Side-chain replacements in an antibody Fv designed against Arabidopsis VPS39

The surface covered by this binder is a patch of strands and adjoining loops on vacuolar sorting protein 39 (VPS39) of Arabidopsis thaliana, where charged and polar side chains lie beside hydrophobic ones. The binder is an antibody Fv of 229 residues.

Target sequence: PARIDAVESYGSKLFAGCYDGSLRIYSPPESSASDPSELHQETYVLEKTVAGFSKKPIVAMEVLASRELLLSLSESIAFHGLPNLETVAVITKAKGANAYSWDDRRGFLCFSRQKRVCVFKHDGGGGFVEVRDYGVPDTVKSISWCGENICLGIKKEYVILNTANGTLSEVFPSGRVAPPLVISLPSGELILGKENIGVFVDQNGKLLQTERICWSEAPTSIVIQNPYAIALLPRRVEVRLLRSPYPLIQTIVLQNIRRLVKSNNAV

Starting Fv: VH: QITLKESGPTLVKPTQTLTLTCTVSGFSLSSYYVHWIRQPPGKALEWLGVIWTGGTTRYNAAFMSRLTITKDNSKNQVVLTMNNMDPVDTATYYCARDYYDWSGVYYYFDYWGQGTLVTVSS VL: DIQMTQSPSSLSASVGDRVTITCKASQDIDNLVAWYQQKPGKAPKLLIYDASNLETGVPDRFSGSGYGTDFTFTISSLQPEDIATYFCQQYQDLPLTFGQGTKLEIK

Predicted structure:
Amino acid sequence: PARIDAVESYGSKLFAGCYDGSLRIYSPPESSASDPSELHQETYVLEKTVAGFSKKPIVAMEVLASRELLLSLSESIAFHGLPNLETVAVITKAKGANAYSWDDRRGFLCFSRQKRVCVFKHDGGGGFVEVRDYGVPDTVKSISWCGENICLGIKKEYVILNTANGTLSEVFPSGRVAPPLVISLPSGELILGKENIGVFVDQNGKLLQTERICWSEAPTSIVIQNPYAIALLPRRVEVRLLRSPYPLIQTIVLQNIRRLVKSNNAV
Amino acid sequence: QITLKESGPTLVKPTQTLTLTCTVSGFSLSSYYVHWIRQPPGKALEWLGVIWTGGTTRYNAAFMSRLTITKDNSKNQVVLTMNNMDPVDTATYYCARDYYDWSGVYYYFDYWGQGTLVTVSS
Amino acid sequence: DIQMTQSPSSLSASVGDRVTITCKASQDIDNLVAWYQQKPGKAPKLLIYDASNLETGVPDRFSGSGYGTDFTFTISSLQPEDIATYFCQQYQDLPLTFGQGTKLEIK
Repeated sequence: PARIDAVESYGSKLFAGCYDGSLRIYSPPESSASDPSELHQETYVLEKTVAGFSKKPIVAMEVLASRELLLSLSESIAFHGLPNLETVAVITKAKGANAYSWDDRRGFLCFSRQKRVCVFKHDGGGGFVEVRDYGVPDTVKSISWCGENICLGIKKEYVILNTANGTLSEVFPSGRVAPPLVISLPSGELILGKENIGVFVDQNGKLLQTERICWSEAPTSIVIQNPYAIALLPRRVEVRLLRSPYPLIQTIVLQNIRRLVKSNNAV
Repeated sequence: QITLKESGPTLVKPTQTLTLTCTVSGFSLSSYYVHWIRQPPGKALEWLGVIWTGGTTRYNAAFMSRLTITKDNSKNQVVLTMNNMDPVDTATYYCARDYYDWSGVYYYFDYWGQGTLVTVSS
Repeated sequence: DIQMTQSPSSLSASVGDRVTITCKASQDIDNLVAWYQQKPGKAPKLLIYDASNLETGVPDRFSGSGYGTDFTFTISSLQPEDIATYFCQQYQDLPLTFGQGTKLEIK
């Protein structure tokens, strides 16, 4: 039960969502001089294991610090209060969801399930209300808010779903080898994956800049932690500065880190 | 001026290893994918493989057990190595540049080398 | 693998004639087809991408059409310099695959 599928930070702690459904909480050692960007098996100390946090593997997590909530994707999408991890909400309709995106500014959740994209809104009273449900032509591989619309990676292309009317607009094809990967920037703009290349587009899917961010391999997930882009590759983690020319800052080899997977499971 | 030029032996004996070098000019191997493609006499072109900007390769499954593509960005060279050559491997070998624009790579080719005929016979 | 079946394998036509070449994909590839011209002893040259878009610098007598599985390449008025072998290529999936080519000759 040591296989880790999702990792998030909250303050000085690390949360690890595990394949057996447990949540593990790690703290820094008392001297706390460690660089938090480095992945060391011996740096953080296991503080607590919450066995049975979910019945299914925890495949994604997100700390919503402004709301003191932990969002998790496992059998369904659940929200837990921080720091005590009390259950706040479970989105029943999200059972079987394979990907999600949270818009913190508006309190909107979208998720994909089979050939559907569903939108829920946090009502401020601890619950969530369904806003819309959309049909899409195939299983969604990656999903992200882009403004008030939703960018989807479907099959081997990127499209934008207009949430007002449900229409899909083509952006461009994704890679032939790697599945689509959509990542939102804090500005609301996007990085779209095309093999090992990240292409920057605006909220309408139009080119934002000509220079790209290039990884050594095709990432399976990317986390933005300004000023860094952190990419999970098949055998390593690459950290690049999110400023042209996107220099490689750090590489962390994953041969011994099958238990730690950076958060985002878009497939 | 964008150019690609294949160089290497024109005659190889069966079981020997073929090494071909594609020397590029007018663009950077850090920005463009390069592919190897061959054409047996009188037959259709066959895609062999590609090397990405970061050095990762993808090969046609039919050849992957004996095919290696490497590159040296500072020398502007992409190298094809193919082990255990057989007379059926007689072909003109091309390197080609993947088309690349603001939205990334496309897997079709805007520039090709002139090709080099490699004959495999005893 | 996606097979590209090109026809005819050879074609003879007069200057000024309209020439049509077809490619058929073994499965749906949307519009992800390129067309190339290869003159004897020369490197292939890209003419058309995405089934119908002309590459920069290509004369407008060349055109392409199609979507799905059936694709057509046309020369509206054949010129003497158009003697070459023409072939299609799909780029929907790896391995990339090519039509066997059409050798075009002038009578």

Residues are numbered sequentially along each chain shown, not by an antibody numbering scheme. Every structure and binding outcome described here is computed, and none comes from a measurement. Each variant is built on and compared with the reference, meaning the best design up to that point. The first reference is the starting Fv, which has no reliably predicted position on the target.

Heavy-chain p.Thr53Gln, in CDR-H2, probably makes the binder stick less tightly, according to the prediction. Glutamine is longer and more flexible than threonine, but neither design is placed with confidence, so no contacts explain the result. Threonine stays.

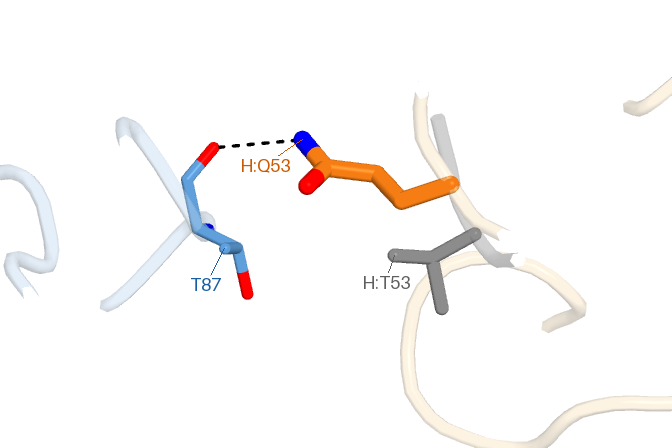
Heavy-chain p.Thr53Gln near target Thr87, with the old binder laid onto the new pose, the old side chain in gray, the new one in orange and the target in blue. Each close-up shows one of several predicted models, with close polar atoms joined by dashes; some don't hold up in repeat predictions, and the text doesn't count them.

With light-chain p.Leu32Trp, in CDR-L1, predicted binding is probably looser than that of the reference. The large indole leaves the Fv as uncertainly placed as leucine does, and again there are no dependable contacts to compare. The replacement is not kept.

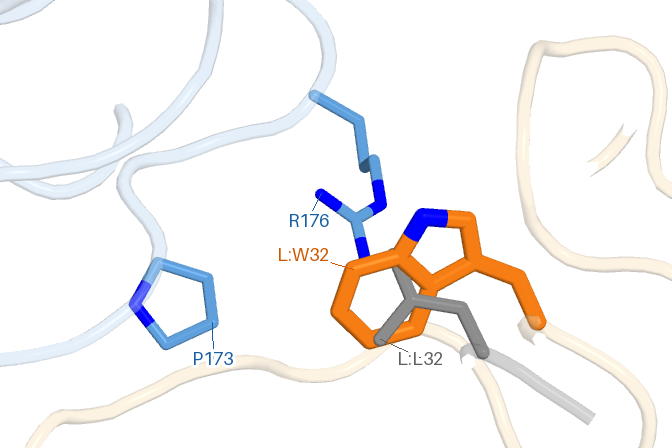
Light-chain p.Leu32Trp with target Pro173 and Arg176.

For light-chain p.Leu32Tyr, the computed binding outlook is positive. The Fv now takes a defined pose, with the tyrosine lying against target Pro173 and Arg176. An aromatic face suits both a proline ring and the flat end of an arginine. Since tryptophan brings no such gain, aromatic character alone seems insufficient, and the smaller ring or the hydroxyl of tyrosine may matter. This variant becomes the reference.

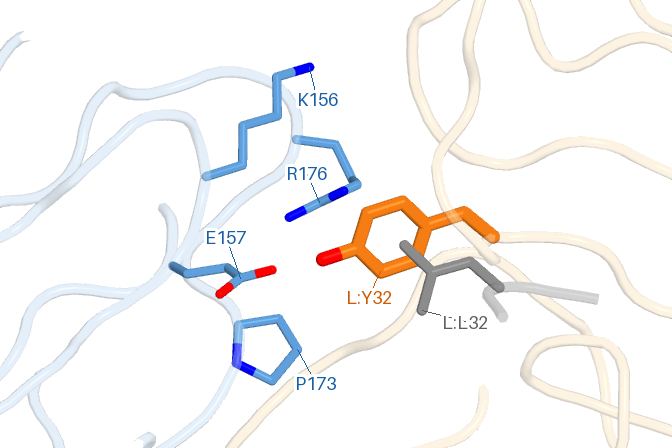
Light-chain p.Leu32Tyr with target Lys156, Glu157, Pro173 and Arg176.

Heavy-chain p.Tyr107Ser, in CDR-H3, is predicted to impair binding severely. In the reference, this tyrosine rests against target Arg176 and Glu195 and forms a hydrogen bond to the glutamate. With serine, the pose becomes uncertain. Serine retains a hydroxyl but presumably has neither the reach for that bond nor the surface to replace the ring. Tyrosine is retained.

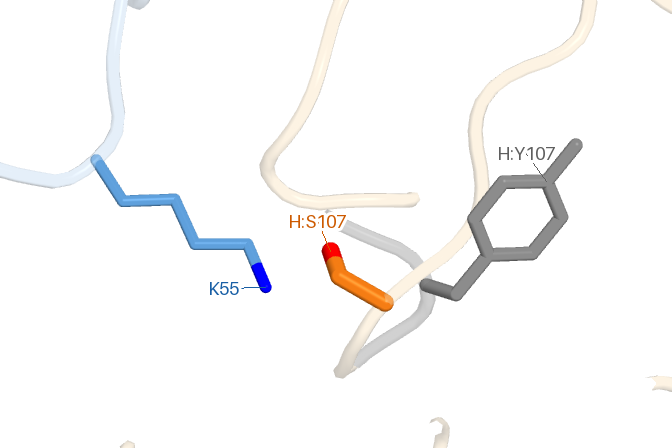
Heavy-chain p.Tyr107Ser near target Lys55, with the old binder laid onto the new pose.

Modelled affinity after heavy-chain p.Gly104Ser stands far below that of the reference. This CDR-H3 glycine only grazes target Lys194 and Arg212, yet the serine variant has no dependable placement. So little contact does not account for the loss. The loop may need a backbone shape that glycine adopts easily, or there may be no room for a side chain. The reference is unchanged.

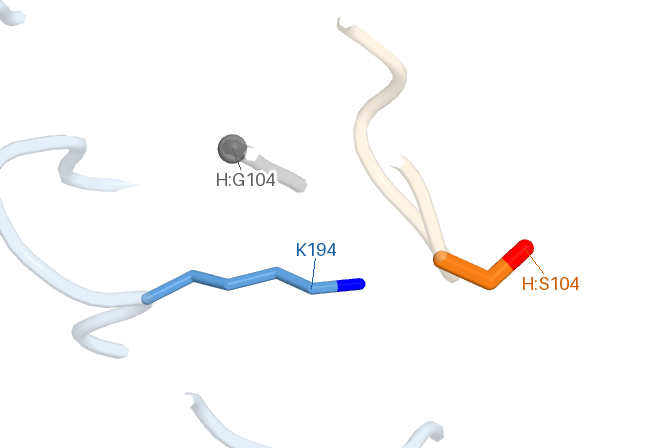
Heavy-chain p.Gly104Ser near target Lys194, with the old binder superposed on the new pose.

The prediction is that light-chain p.Tyr91Ile, in CDR-L3, greatly weakens the interface. The tyrosine makes only marginal contact with target Arg176, but with isoleucine the Fv cannot be positioned reliably. One possible reason is that the ring supports neighbouring binder loops in a way that a branched aliphatic side chain cannot. The variant is set aside.

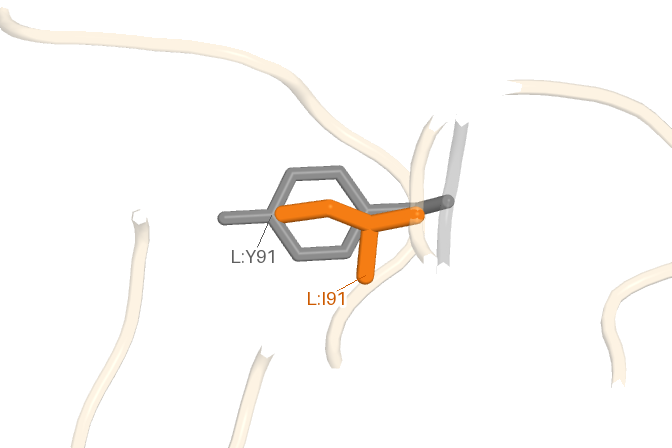
Light-chain p.Tyr91Ile, with the old binder laid onto the new pose and no target residue near enough to draw.

Put simply, heavy-chain p.Gly54Asn is expected to make the binder hold the target far less tightly. The glycine, in CDR-H2, brushes target Asn196, Trp215 and Ser216, and no clear pose remains with asparagine. A side chain here may crowd the target or distort the loop. Glycine stays.

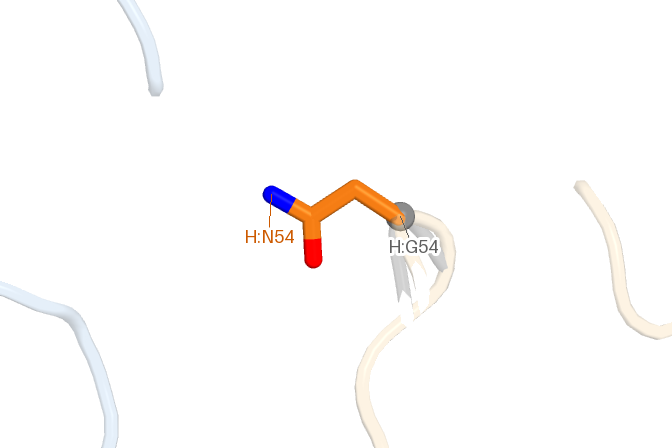
Heavy-chain p.Gly54Asn, with the old binder superposed on the new pose and no target residue within drawing range.

With heavy-chain p.Asp101Trp and p.Tyr106Trp together, both in CDR-H3, the Fv is predicted to bind far more loosely. In the reference, the aspartate makes a backbone hydrogen bond to target Arg212, and the tyrosine lightly contacts target Lys194. The double variant has no settled placement. Two bulky indoles may be more than the loop can accommodate, although the loss cannot be assigned to either alone. Neither is kept.

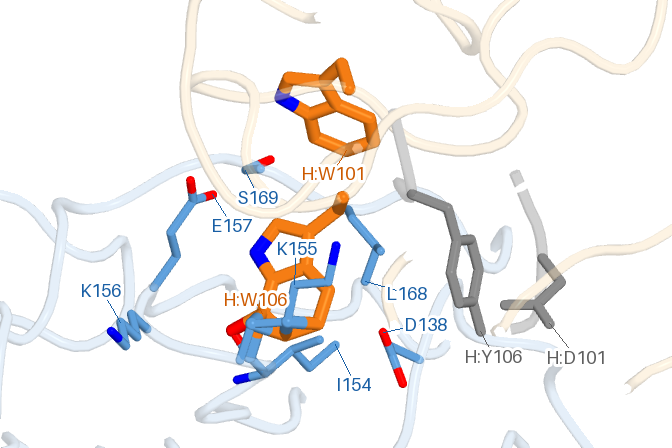
Heavy-chain p.Asp101Trp and p.Tyr106Trp with target residues including Ile154, Lys155, Lys156 and Glu157, the old binder laid onto the new pose.

For heavy-chain p.Thr56Ser in CDR-H2 combined with light-chain p.Gln92Asp in CDR-L3, the predicted binding outlook is favorable. The serine preserves threonine's hydrogen bond to the backbone of target Ser216 and adds one to target Glu217, which also gains a salt bridge from heavy-chain Arg58. The aspartate preserves glutamine's backbone hydrogen bond to target Lys156 and turns a hydrogen bond with target Arg176 into a salt bridge. Better polar and charge pairing plausibly explains the gain, but the share of each replacement is unknown. Both enter the reference.

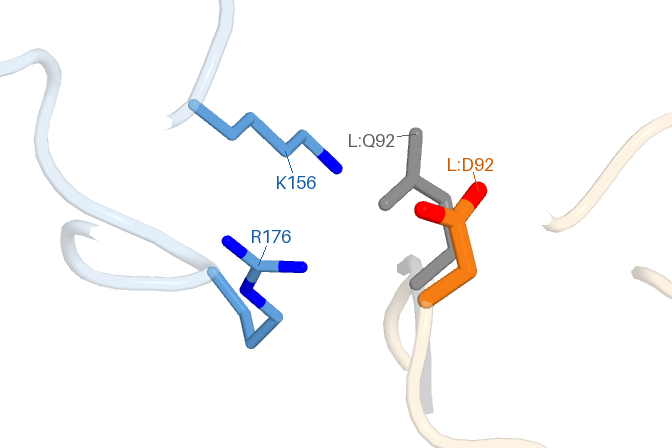
Light-chain p.Gln92Asp with target Lys156 and Arg176.

Heavy-chain p.Gly54Glu is computed to be a large impairment. The glycine's slight contacts with target Asn196, Trp215 and Ser216 give way to an unresolved pose. Because neutral asparagine also fares badly, lack of space or a backbone preference is a likelier cause than the added charge alone. The replacement is dropped.

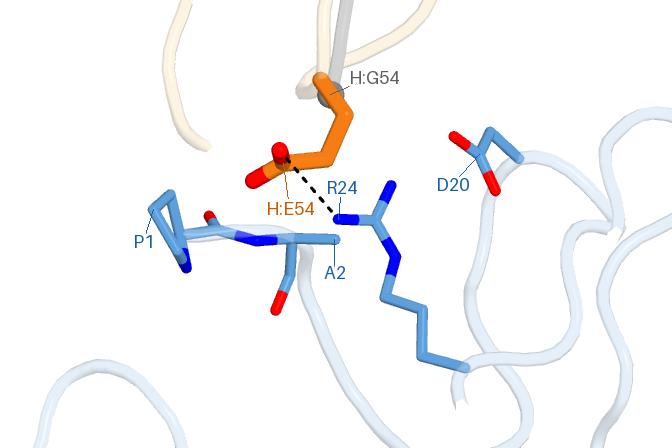
Heavy-chain p.Gly54Glu with target Pro1, Ala2, Asp20 and Arg24, the old binder laid onto the new pose.

Predicted affinity after heavy-chain p.Gly54Asn, now made in the updated reference, stands far below that of its parent. Glycine still skims the same target residues, and asparagine again leaves the placement in doubt. The polar contacts added in the meantime apparently do not compensate, and glycine is retained.

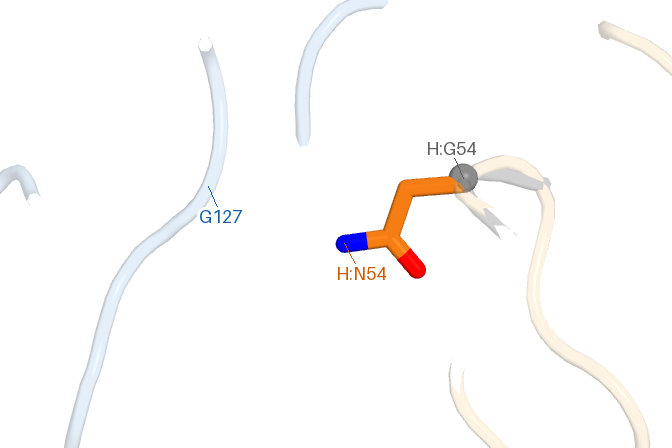
Heavy-chain p.Gly54Asn near target Gly127, with the old binder superposed on the new pose.

Modelling indicates that heavy-chain p.Ser103Pro, in CDR-H3, greatly strengthens the interface. Serine lies against target Phe172 and makes a backbone hydrogen bond to target Lys194. Proline nestles against target Phe172, Lys194 and Val199, and its backbone bonds to target Arg212 instead. Its neighbours also gain contacts: heavy-chain Trp102 reaches target Val199 and Val201, and heavy-chain Val105 meets target Lys194. The nonpolar ring suits these largely hydrophobic strand residues, and its rigidity may hold the loop in a shape that seats the tryptophan more fully. This variant becomes the reference.

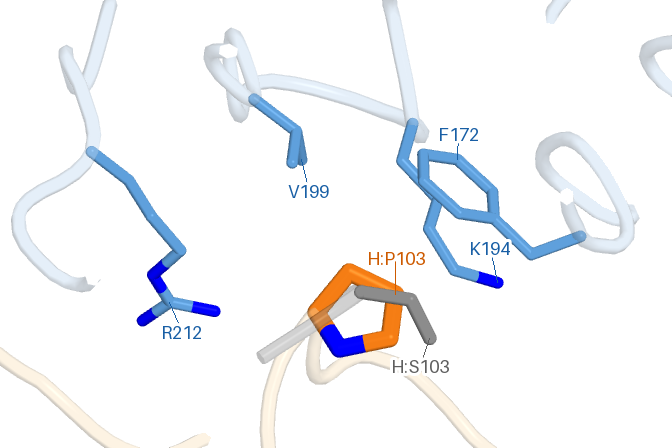
Heavy-chain p.Ser103Pro with target Phe172, Lys194, Val199 and Arg212.

Heavy-chain p.Tyr33Ala, in CDR-H1, is predicted to make the binder stick much less tightly. The tyrosine presses against target Glu195 and forms a hydrogen bond to target Asn196, whereas the alanine variant has no trustworthy pose. A methyl group offers little surface and no hydrogen bond, which probably explains the loss. Tyrosine stays.

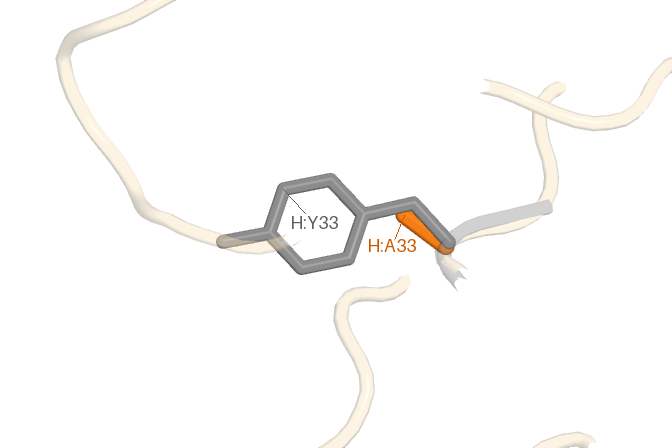
Heavy-chain p.Tyr33Ala, with the old binder laid onto the new pose and no target residue close enough to show.

With heavy-chain p.Arg58Phe, in CDR-H2, modelled binding is looser than that of the reference. Both side chains lie against target Val177, so the local contact does not explain the difference. Elsewhere, heavy-chain Tyr100 gains contact with target Ile197 and a hydrogen bond to target Arg212, and heavy-chain Asp101 gains a backbone bond to that arginine. However, heavy-chain Ser31 loses its backbone bond to target Arg212, and heavy-chain Trp102 leaves target Val199 and Val201. The lost contacts may outweigh the new ones. Arginine is retained.

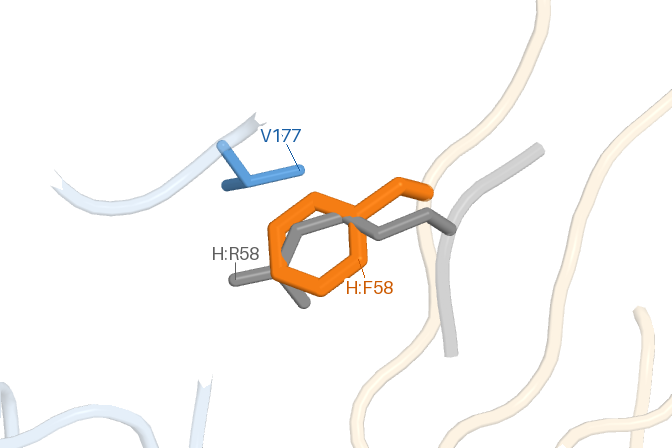
Heavy-chain p.Arg58Phe with target Val177.

The best design overall carries light-chain p.Leu32Tyr and p.Gln92Asp with heavy-chain p.Thr56Ser and p.Ser103Pro. It has a confidently modelled interface and is predicted to bind far better than the starting Fv.

Final Fv: VH: QITLKESGPTLVKPTQTLTLTCTVSGFSLSSYYVHWIRQPPGKALEWLGVIWTGGSTRYNAAFMSRLTITKDNSKNQVVLTMNNMDPVDTATYYCARDYYDWPGVYYYFDYWGQGTLVTVSS VL: DIQMTQSPSSLSASVGDRVTITCKASQDIDNYVAWYQQKPGKAPKLLIYDASNLETGVPDRFSGSGYGTDFTFTISSLQPEDIATYFCQQYDDLPLTFGQGTKLEIK

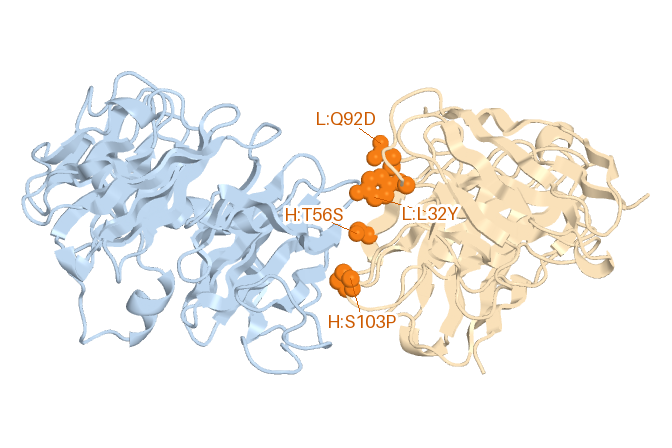
The whole final complex, with the target in pale blue, the binder in pale orange and the side chains that differ from the start as orange spheres.

Against this surface, the predictions favor a hydrophobic CDR-H3 tip, with heavy-chain Trp102 and Pro103 together covering target Phe172, Val199, Val201 and Leu207. They also favor tyrosines that combine ring contact with a hydrogen bond: heavy-chain Tyr33 and Tyr107 around target Glu195 and Asn196, and light-chain Tyr32, which lies on target Pro173 and Arg176 and bonds to target Glu157. Heavy-chain Trp52 spans target Val177, Glu195, Asn196 and Ala218, although no variant tests it.

Among polar positions, the predictions favor light-chain Asp92 opposite target Arg176 and heavy-chain Ser56 in CDR-H2, supported only as a pair. Light-chain Asp93, also untested, adds a salt bridge to target Lys156. Heavy-chain position 53 probably does better with threonine, which bonds to target Asn196 in the final complex, than with glutamine.

The predictions argue against adding side chains at heavy-chain Gly54 and Gly104, trimming heavy-chain Tyr33 or Tyr107, and placing tryptophans at heavy-chain positions 101 and 106 together. They likewise disfavor phenylalanine for heavy-chain Arg58, isoleucine for light-chain Tyr91 and probably tryptophan at light-chain position 32. As the glycines and light-chain Tyr91 suggest, a residue that scarcely meets the target is not necessarily free to change.